The target is hydrogenase maturation protease from bacteria.

Target sequence: MRKTAVLGIGNILLKDDGIGVRVVRELEDRGSLRGTTLVDGGTSTMDMLGLFLTHDRVIVVDGLRGGHPAGTVYRLTPEELGSCGTWKCSLHDLQILDVTRIAAMLGKTPEVTIIGIEPKRIEESMDLSPELEASLAKLADLVEAECALRSLPTGTSELWRPAQVR

Starting nanobody, numbered sequentially along the chain: QVQLVESGGGLVQAGGSLRLSCAASGRTDGIYPMAWFRRAPGKEREFVAAINQIVGRTYYTDSVKGRFTISRDHAKNTVSLQMNSLRPEDTAVYYCAADYLNPSTGKFEDSWGQGTRVTVSA

Modelled complex:
Amino acid sequence: MRKTAVLGIGNILLKDDGIGVRVVRELEDRGSLRGTTLVDGGTSTMDMLGLFLTHDRVIVVDGLRGGHPAGTVYRLTPEELGSCGTWKCSLHDLQILDVTRIAAMLGKTPEVTIIGIEPKRIEESMDLSPELEASLAKLADLVEAECALRSLPTGTSELWRPAQVR
Amino acid sequence: QVQLVESGGGLVQAGGSLRLSCAASGRTDGIYPMAWFRRAPGKEREFVAAINQIVGRTYYTDSVKGRFTISRDHAKNTVSLQMNSLRPEDTAVYYCAADYLNPSTGKFEDSWGQGTRVTVSA
């Protein structure tokens, strides 16, 4: 059995910056991903490295600015994320890259997929923007679908919008 | 093709300090993280500390937090590891590593130094 983890990152005290954590909490509430490790990573890098060292596959959910409407979903490899000129990388996006590369230097290369979600607003608030709140269930659906994929086309940049799934 | 040369290893008494240095040369544009790893006799290589080249974020394994400090010199492509309050358990060969995104393959690649020995006597 392939060990899969879903890691939500971001700061829930900063509105849409917490979208990755909020998606993971929605998945936890559903209880539908039996056998999958669901992690609220917040902003801590120490838990991330351990996760990358102990799982075969890691799906990272985070906010990512790519210049499209709020709620737009991006599916990236670490290599694609490393091309920051295309993306407005946050500090926790760079943490994903650091952790991925540290794990690789230790000889551990899990299959990593980054599900990035375009934020509307980053500011002090525990509430998601209306756009992201309305999309939360669909975003969780997208992550569930990603978990179900057995063979992923790595190295490909794709745009997924919540309204385009199903 | 990144070449890494470590220096600064040696013998020190417990409680002492050492400063390791790692100079990168060759194709140094695009180096992403630089890191220190160590291998103690009979053990697997382990992560010690790393620094992100873009924003300077640092990472440490728990056993060295508060005692070791990783730093970089942007202009020289040099990374240093200041090791204070050394313990016999820190005895190891310390390796510098660098990773970069190869534009020709679109894949990350890493390079390793030959290592520098640190011995901490009781």
């Amino acid at each position: 059995m392939r060990k899969t983890a879903v890691l939500g990152i971001g700061n829930i005290l900063l509105k849409d910056d917490g979208i990755g954590v909020r998606v993971v909490r929605e998945l936890e509430d559903r209880g539908s991903l039996r056998g999958t490790t669901l992690v609220d990573g917040g902003t801590s890098t120490m838990d991330m490295l351990g996760l990358f060292l102990t799982h075969d596959r890691v799906i990272v959910v985070d906010g990512l600015r790519g210049g499209h409407p709020a709620g737009t979903v991006y599916r990236l490899t670490p290599e694609e994320l490393g091309s920051c000129g295309t993306w407005k990388c946050s500090l926790h996006d760079l943490q994903i890259l650091d952790v991925t590369r540290i794990a690789a230097m230790l000889g551990k290369t899990p299959e990593v997929t980054i599900i990035g979600i375009e934020p509307k607003r980053i500011e002090e608030s525990m509430d998601l923007s209306p756009e992201l709140e309305a999309s939360l269930a669909k975003l969780a659906d997208l992550v569930e679908a990603e978990c179900a994929l057995r063979s992923l086309p790595t190295g490909t940049s794709e745009l997924w919008r919540p309204a385009q799934v199903r | 093709q990144v070449q890494l040369v470590e220096s600064g290893g040696g013998l020190v008494q417990a409680g002492g300090s050492l400063r390791l240095s790692c100079a990168a040369s060759g194709r140094t544009d695009g180096i992403y993280p630089m890191a220190w790893f160590r291998r103690a006799p009979g053990k697997e290589r382990e992560f010690v500390a790393a620094i992100n080249q873009i924003v300077g974020r640092t990472y440490y394994t728990d056993s060295v937090k508060g005692r070791f400090t990783i730093s970089r010199d942007h202009a020289k492509n040099t990374v240093s590891l200041q090791m204070n309050s050394l313990r016999p358990e820190d005895t190891a060969v310390y390796y510098c590593a660098a990773d970069y995104l190869n534009p020709s393959t679109g894949k990350f690649e890493d390079s390793w130094g030959q290592g520098t020995r640190v011995t901490v006597s009781a």

Every structure and outcome below comes from computation, and none from measurement.

## Mutant 1: Smaller side chains in CDR2

What does V55A+Y59G do to the starting nanobody, our first reference?

Prediction: The modelled interface deteriorates, and the reference stays. Binder V55 rests against target L91, while binder Y59 contacts target T45, D98 and I102 and hydrogen-bonds to D98. The mutant cannot be placed reliably. Losing the tyrosine's ring and hydroxyl is a plausible cost, but the two mutations are not separated.

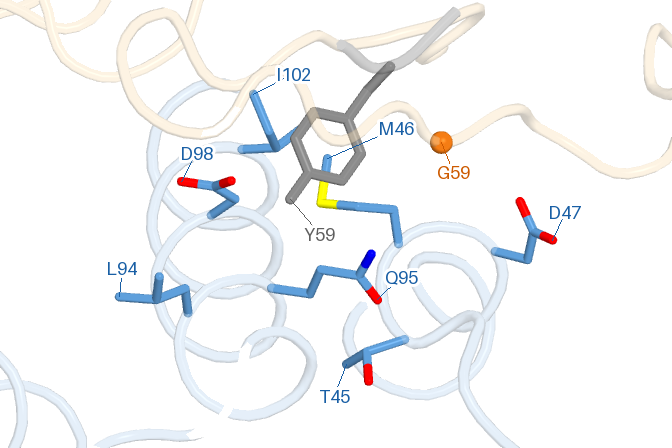
Y59G near target T45, D98 and I102, with the old side chain in gray, the new in orange and target residues in blue. Dashes in these pictures mark polar contacts in a single prediction; a bond that most other predictions lack is treated as absent in the text.

## Mutant 2: Histidine in CDR3

How does K107H compare with the reference?

Prediction: It comes out behind and is dropped. Binder K107 only grazes target E79, and the histidine's position is uncertain. Giving up a positive charge near a glutamate might matter, though so faint a contact explains little.

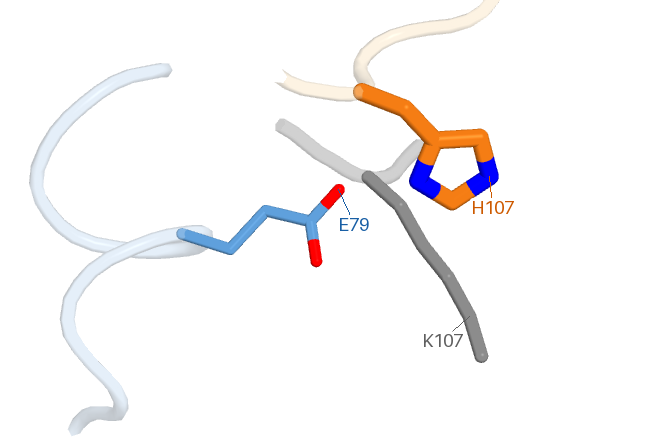
K107H beside target E79.

## Mutant 3: Positions 57 and 59

What follows from R57L+Y59N in CDR2?

Prediction: Predicted affinity falls, so neither mutation is kept. Binder R57 lies against target Q95, next to the hydrogen bond between binder Y59 and target D98. No dependable pose emerges for the mutant. Asparagine may be too short to stand in for tyrosine, although the leucine could also contribute.

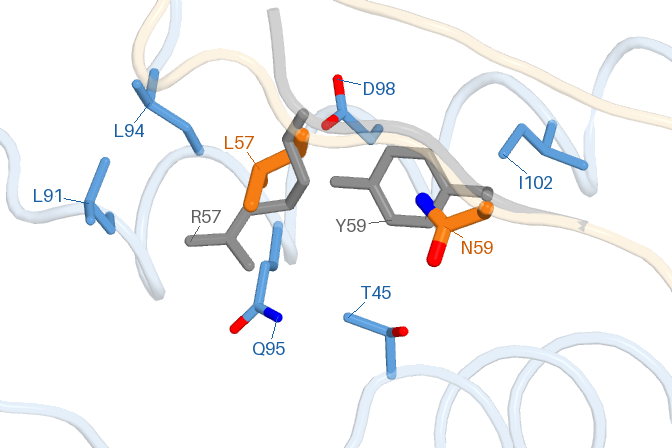
R57L+Y59N laid onto the reference pose, near target Q95, D98 and I102.

## Mutant 4: A hydroxyl at 108

What is the effect of F108Y in CDR3?

Prediction: The mutation is predicted to be deleterious, and phenylalanine stays. Binder F108 nestles against target P78, E79 and R101. Tyrosine adds only a hydroxyl, which may be awkward to accommodate at the tip of a rigid ring, but the model is too uncertain to show this.

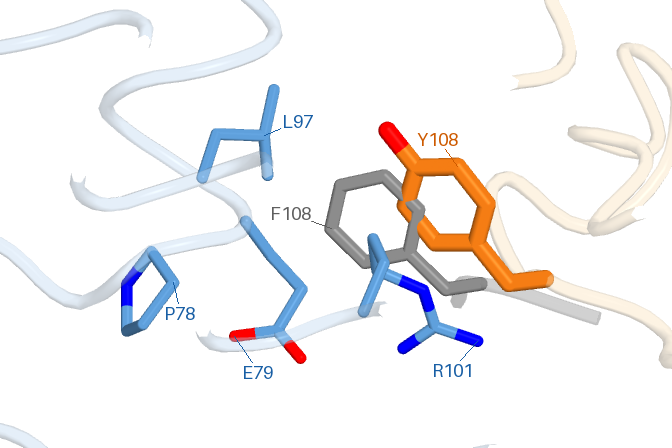
F108Y among target P78, E79, L97 and R101.

## Mutant 5: A ring at 52

How does the nanobody respond to N52Y?

Prediction: Its predicted affinity decreases, leaving the reference unchanged. Binder N52 in CDR2 sits against target D98 and hydrogen-bonds to it. The mutant has no trustworthy placement; a compact amide probably fits beside this carboxylate more easily than a bulky ring.

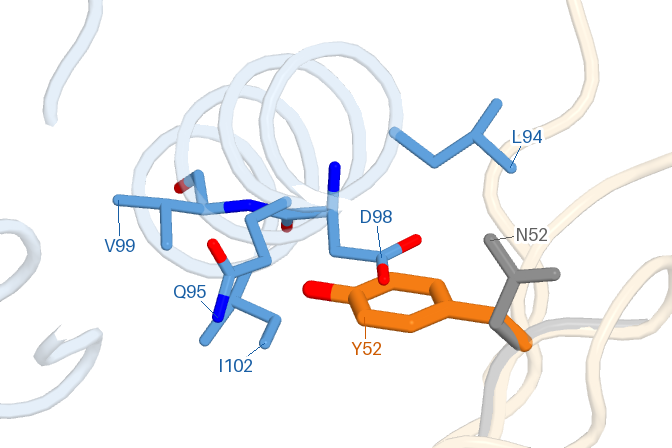
N52Y overlaid on the reference pose, near target L94, Q95 and D98.

## Mutant 6: Two CDR3 aspartates

Where does D99L+D110E land?

Prediction: The pair comes out behind and is set aside. Binder D99 forms a salt bridge with target R101 and also contacts target M105, which binder D110 just brushes. Leucine offers the arginine no polar partner, a possible cost. The new contacts are unresolved, however, and neither mutation can be singled out.

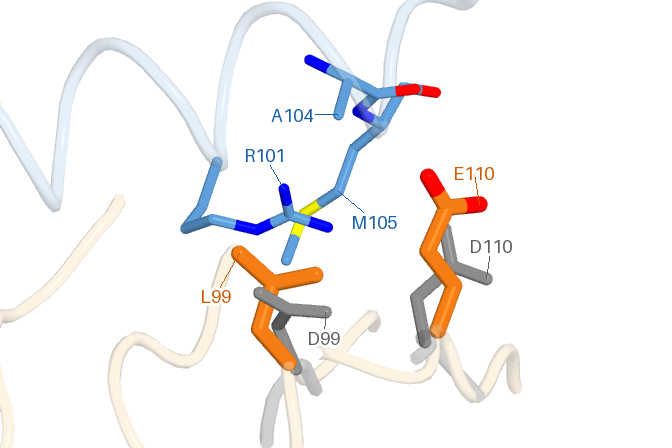
D99L+D110E superimposed on the reference pose, beside target R101, A104 and M105.

## Mutant 7: Leucine in CDR1

What happens with Y32L?

Prediction: Predicted affinity rises sharply, and this mutant becomes the reference. Binder Y32 has only a glancing contact with target D98, and L32 makes no consistent contact with the target. Direct contacts therefore do not explain the gain. Removing the ring may let the neighboring loops settle against the target more easily.

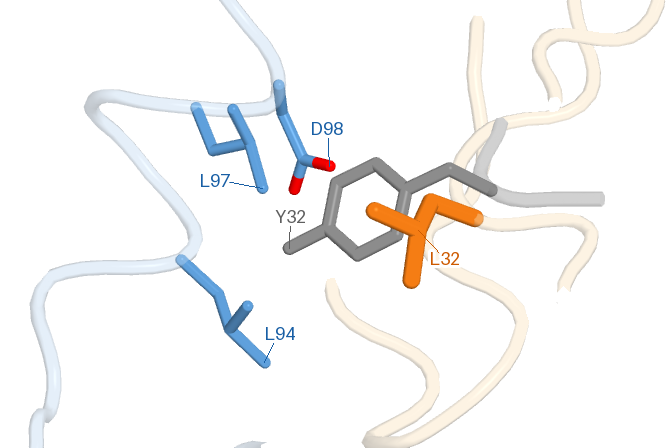
Y32L near target L94, L97 and D98.

## Mutant 8: Positions 59 and 98

With L32 in place, what does Y59N+A98I do?

Prediction: The modelled interface deteriorates severely, and both mutations are discarded. In this reference, binder Y59 contacts target M46 and hydrogen-bonds to target D98, while binder A98 in CDR3 scarcely reaches target M105. The mutant's pose is uncertain. Losing the tyrosine is again a suspect, but so is crowding by the branched isoleucine.

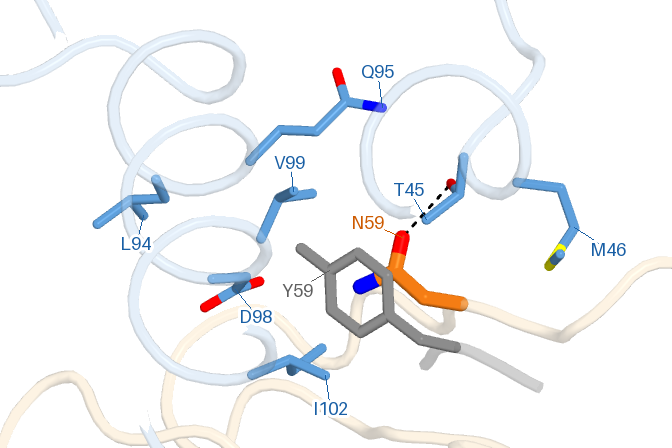
Y59N facing target T45, M46 and D98.

## Mutant 9: CDR1 and CDR2 together

How does L32V+N52Y fare?

Prediction: It comes out far behind, so the binder keeps L32 and N52. The leucine has no stable target contact to lose, whereas the asparagine hydrogen-bonds to target D98. The model cannot settle on a placement for the mutant. N52Y was already unfavorable alone and probably contributes, while the valine's share is unknown.

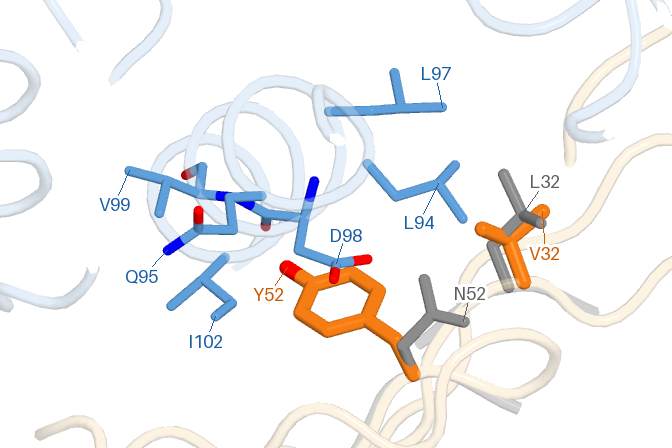
L32V+N52Y laid onto the reference pose, near target L94, L97 and D98.

## Mutant 10: Tryptophan at 99

What comes of D99W in CDR3?

Prediction: Predicted affinity falls steeply, and the reference holds. The mutation removes the binder's salt bridge to target R101 and puts a large ring where aspartate fitted against target R101 and M105. Excess bulk is a reasonable explanation, though there is no reliable structure to confirm it.

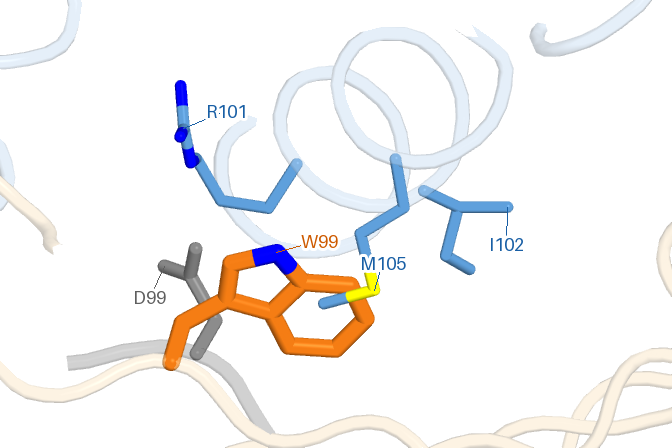
D99W overlaid on the reference pose, beside target R101, I102 and M105.

## Mutant 11: An amide in CDR3

What does the binder mutation L101N change?

Prediction: It is predicted to be strongly deleterious and is not kept. Binder L101 lies across target G82 and S83, while the asparagine cannot be located with confidence. Leucine may cover these small residues well, whereas an amide would have to shed water and find hydrogen-bond partners.

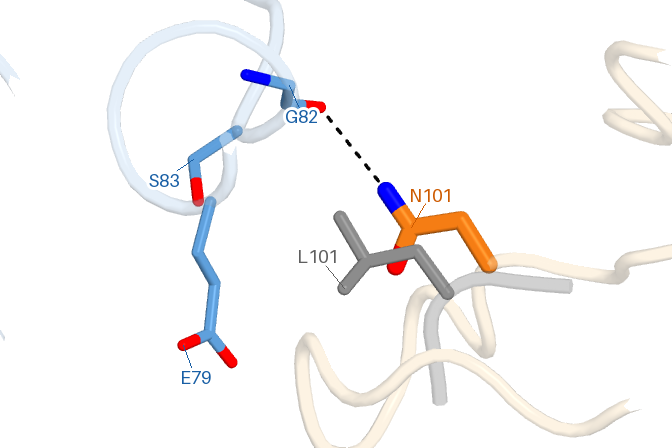
Binder L101N near target E79, G82 and S83.

## Mutant 12: Positions 33 and 110

How does P33L+D110N compare?

Prediction: The modelled interface improves, and both mutations join Y32L in the reference. Binder P33 in CDR1 only skims target D98, R101 and M105, whereas L33 packs against D98 and I102. In CDR3, binder residue 110 contacts target M105 both before and after.

Elsewhere, binder D62 gains contact with target M46, binder L101 leaves target G82 and S83, and binder F108 loses target P78. Leucine's longer hydrophobic reach is an appealing explanation, but removing the charge at 110 may also count.

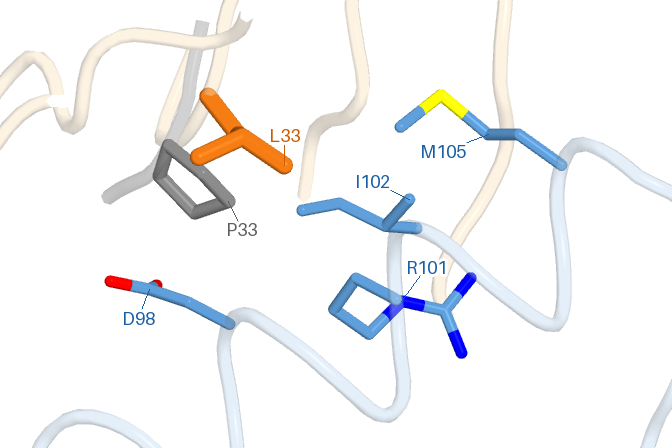
P33L facing target D98, R101, I102 and M105.

## Mutant 13: Two polar swaps

What is the result of N52S+D99N?

Prediction: Predicted affinity decreases, and the reference is retained. At binder position 52, the shorter serine loses the hydrogen bond to target D98 and hardly reaches it. At binder position 99, the salt bridge to target R101 becomes a hydrogen bond, and contact with target M105 disappears.

Binder L32 and L33 pick up target R101, but binder F108 lets go of it, and binder N110 leaves target M105. Either weakened polar interaction could underlie the decline.

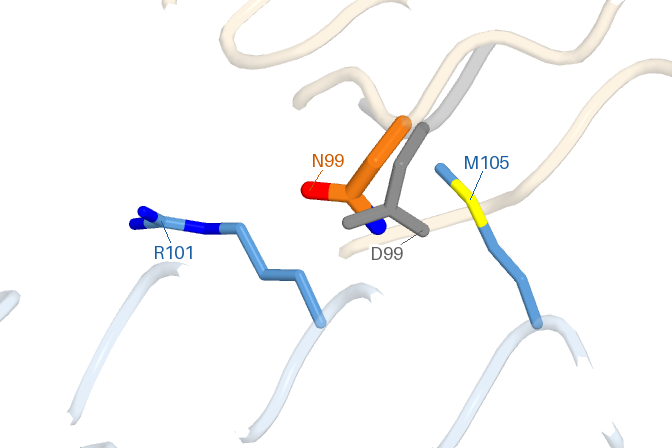
D99N beside target R101 and M105.

## Mutant 14: Two charged positions

What happens with R57I+D99S?

Prediction: The pair is predicted to be beneficial and is carried into the reference. Binder position 57 switches from target Q95 to target L91, a natural hydrophobic partner for isoleucine. Binder S99 still contacts target R101, but gives up the salt bridge and the contact with target M105.

Binder L32 and L33 now meet target R101 and binder A97 meets target M105, while binder D62 loses target M46. The new packing may outweigh the lost charge pair, though the credit cannot be divided between the mutations.

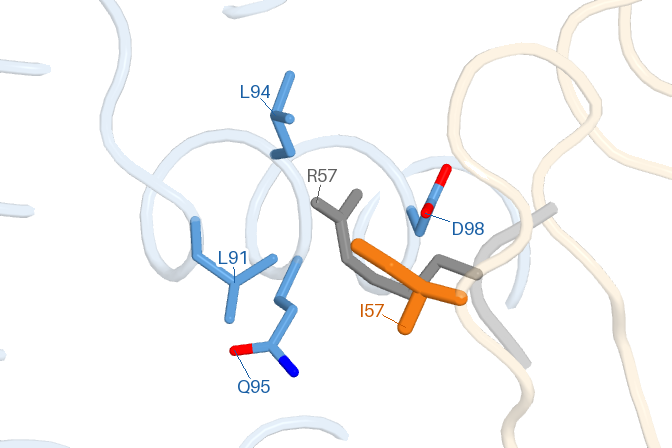
R57I near target L91, L94 and Q95.

## Mutant 15: Positions 54 and 108

Where does I54S+F108E land?

Prediction: It is predicted to be roughly neutral, so the reference stays. Binder position 54 in CDR2 has no lasting target contact with either side chain. Binder F108, which in this reference touches target P78, E79 and R101, becomes a glutamate that forms a salt bridge with R101. Charge pairing may offset the lost ring packing, assuming I54S has little effect.

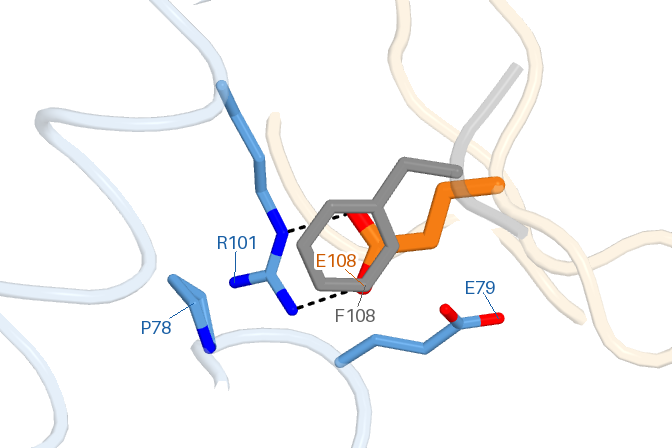
F108E beside target P78, E79 and R101.

## What the target wants

The best design is mutant 14, which carries Y32L+P33L+R57I+D99S+D110N. It comes out far ahead of the start in the prediction, with a confidently modelled interface.

Final sequence: QVQLVESGGGLVQAGGSLRLSCAASGRTDGILLMAWFRRAPGKEREFVAAINQIVGITYYTDSVKGRFTISRDHAKNTVSLQMNSLRPEDTAVYYCAASYLNPSTGKFENSWGQGTRVTVSA

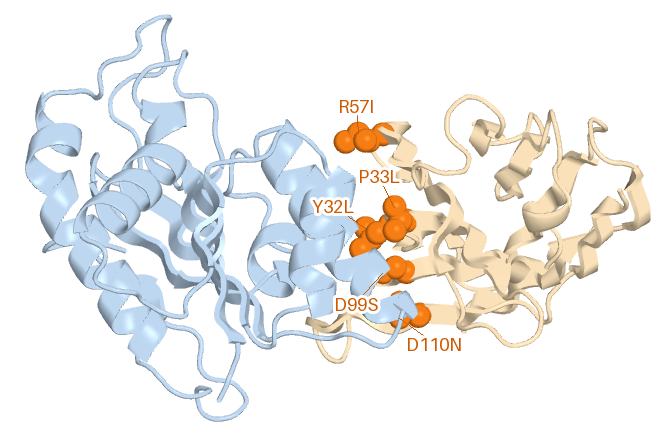
The final complex, with the target in pale blue, the binder in pale orange and the mutated side chains as orange spheres.

The predictions favor a binder that covers a helical patch with hydrophobic side chains while supplying hydrogen bonds to target D98. Binder N52 and Y59 provide those bonds. Every mutant that replaces either falls behind, although Y59 is never changed alone.

Around them, aliphatic side chains are favored: binder L32 against target R101, binder L33 against target D98, R101 and I102, and binder V55 and I57 against target L94 and L91, respectively. Of the retained mutations, only Y32L shows its benefit in isolation. Framework aromatics, never varied here, extend the interface: binder F37 and W112 meet target M105, and binder F47 meets target M46 and I102.

Near target R101, a salt bridge appears optional. The predictions favor a small residue such as serine or aspartate at binder position 99, and accept phenylalanine or, apparently, glutamate at 108. In the binder, they argue against tyrosine at 32, 52 or 108, tryptophan at 99, asparagine at 101 and histidine at 107.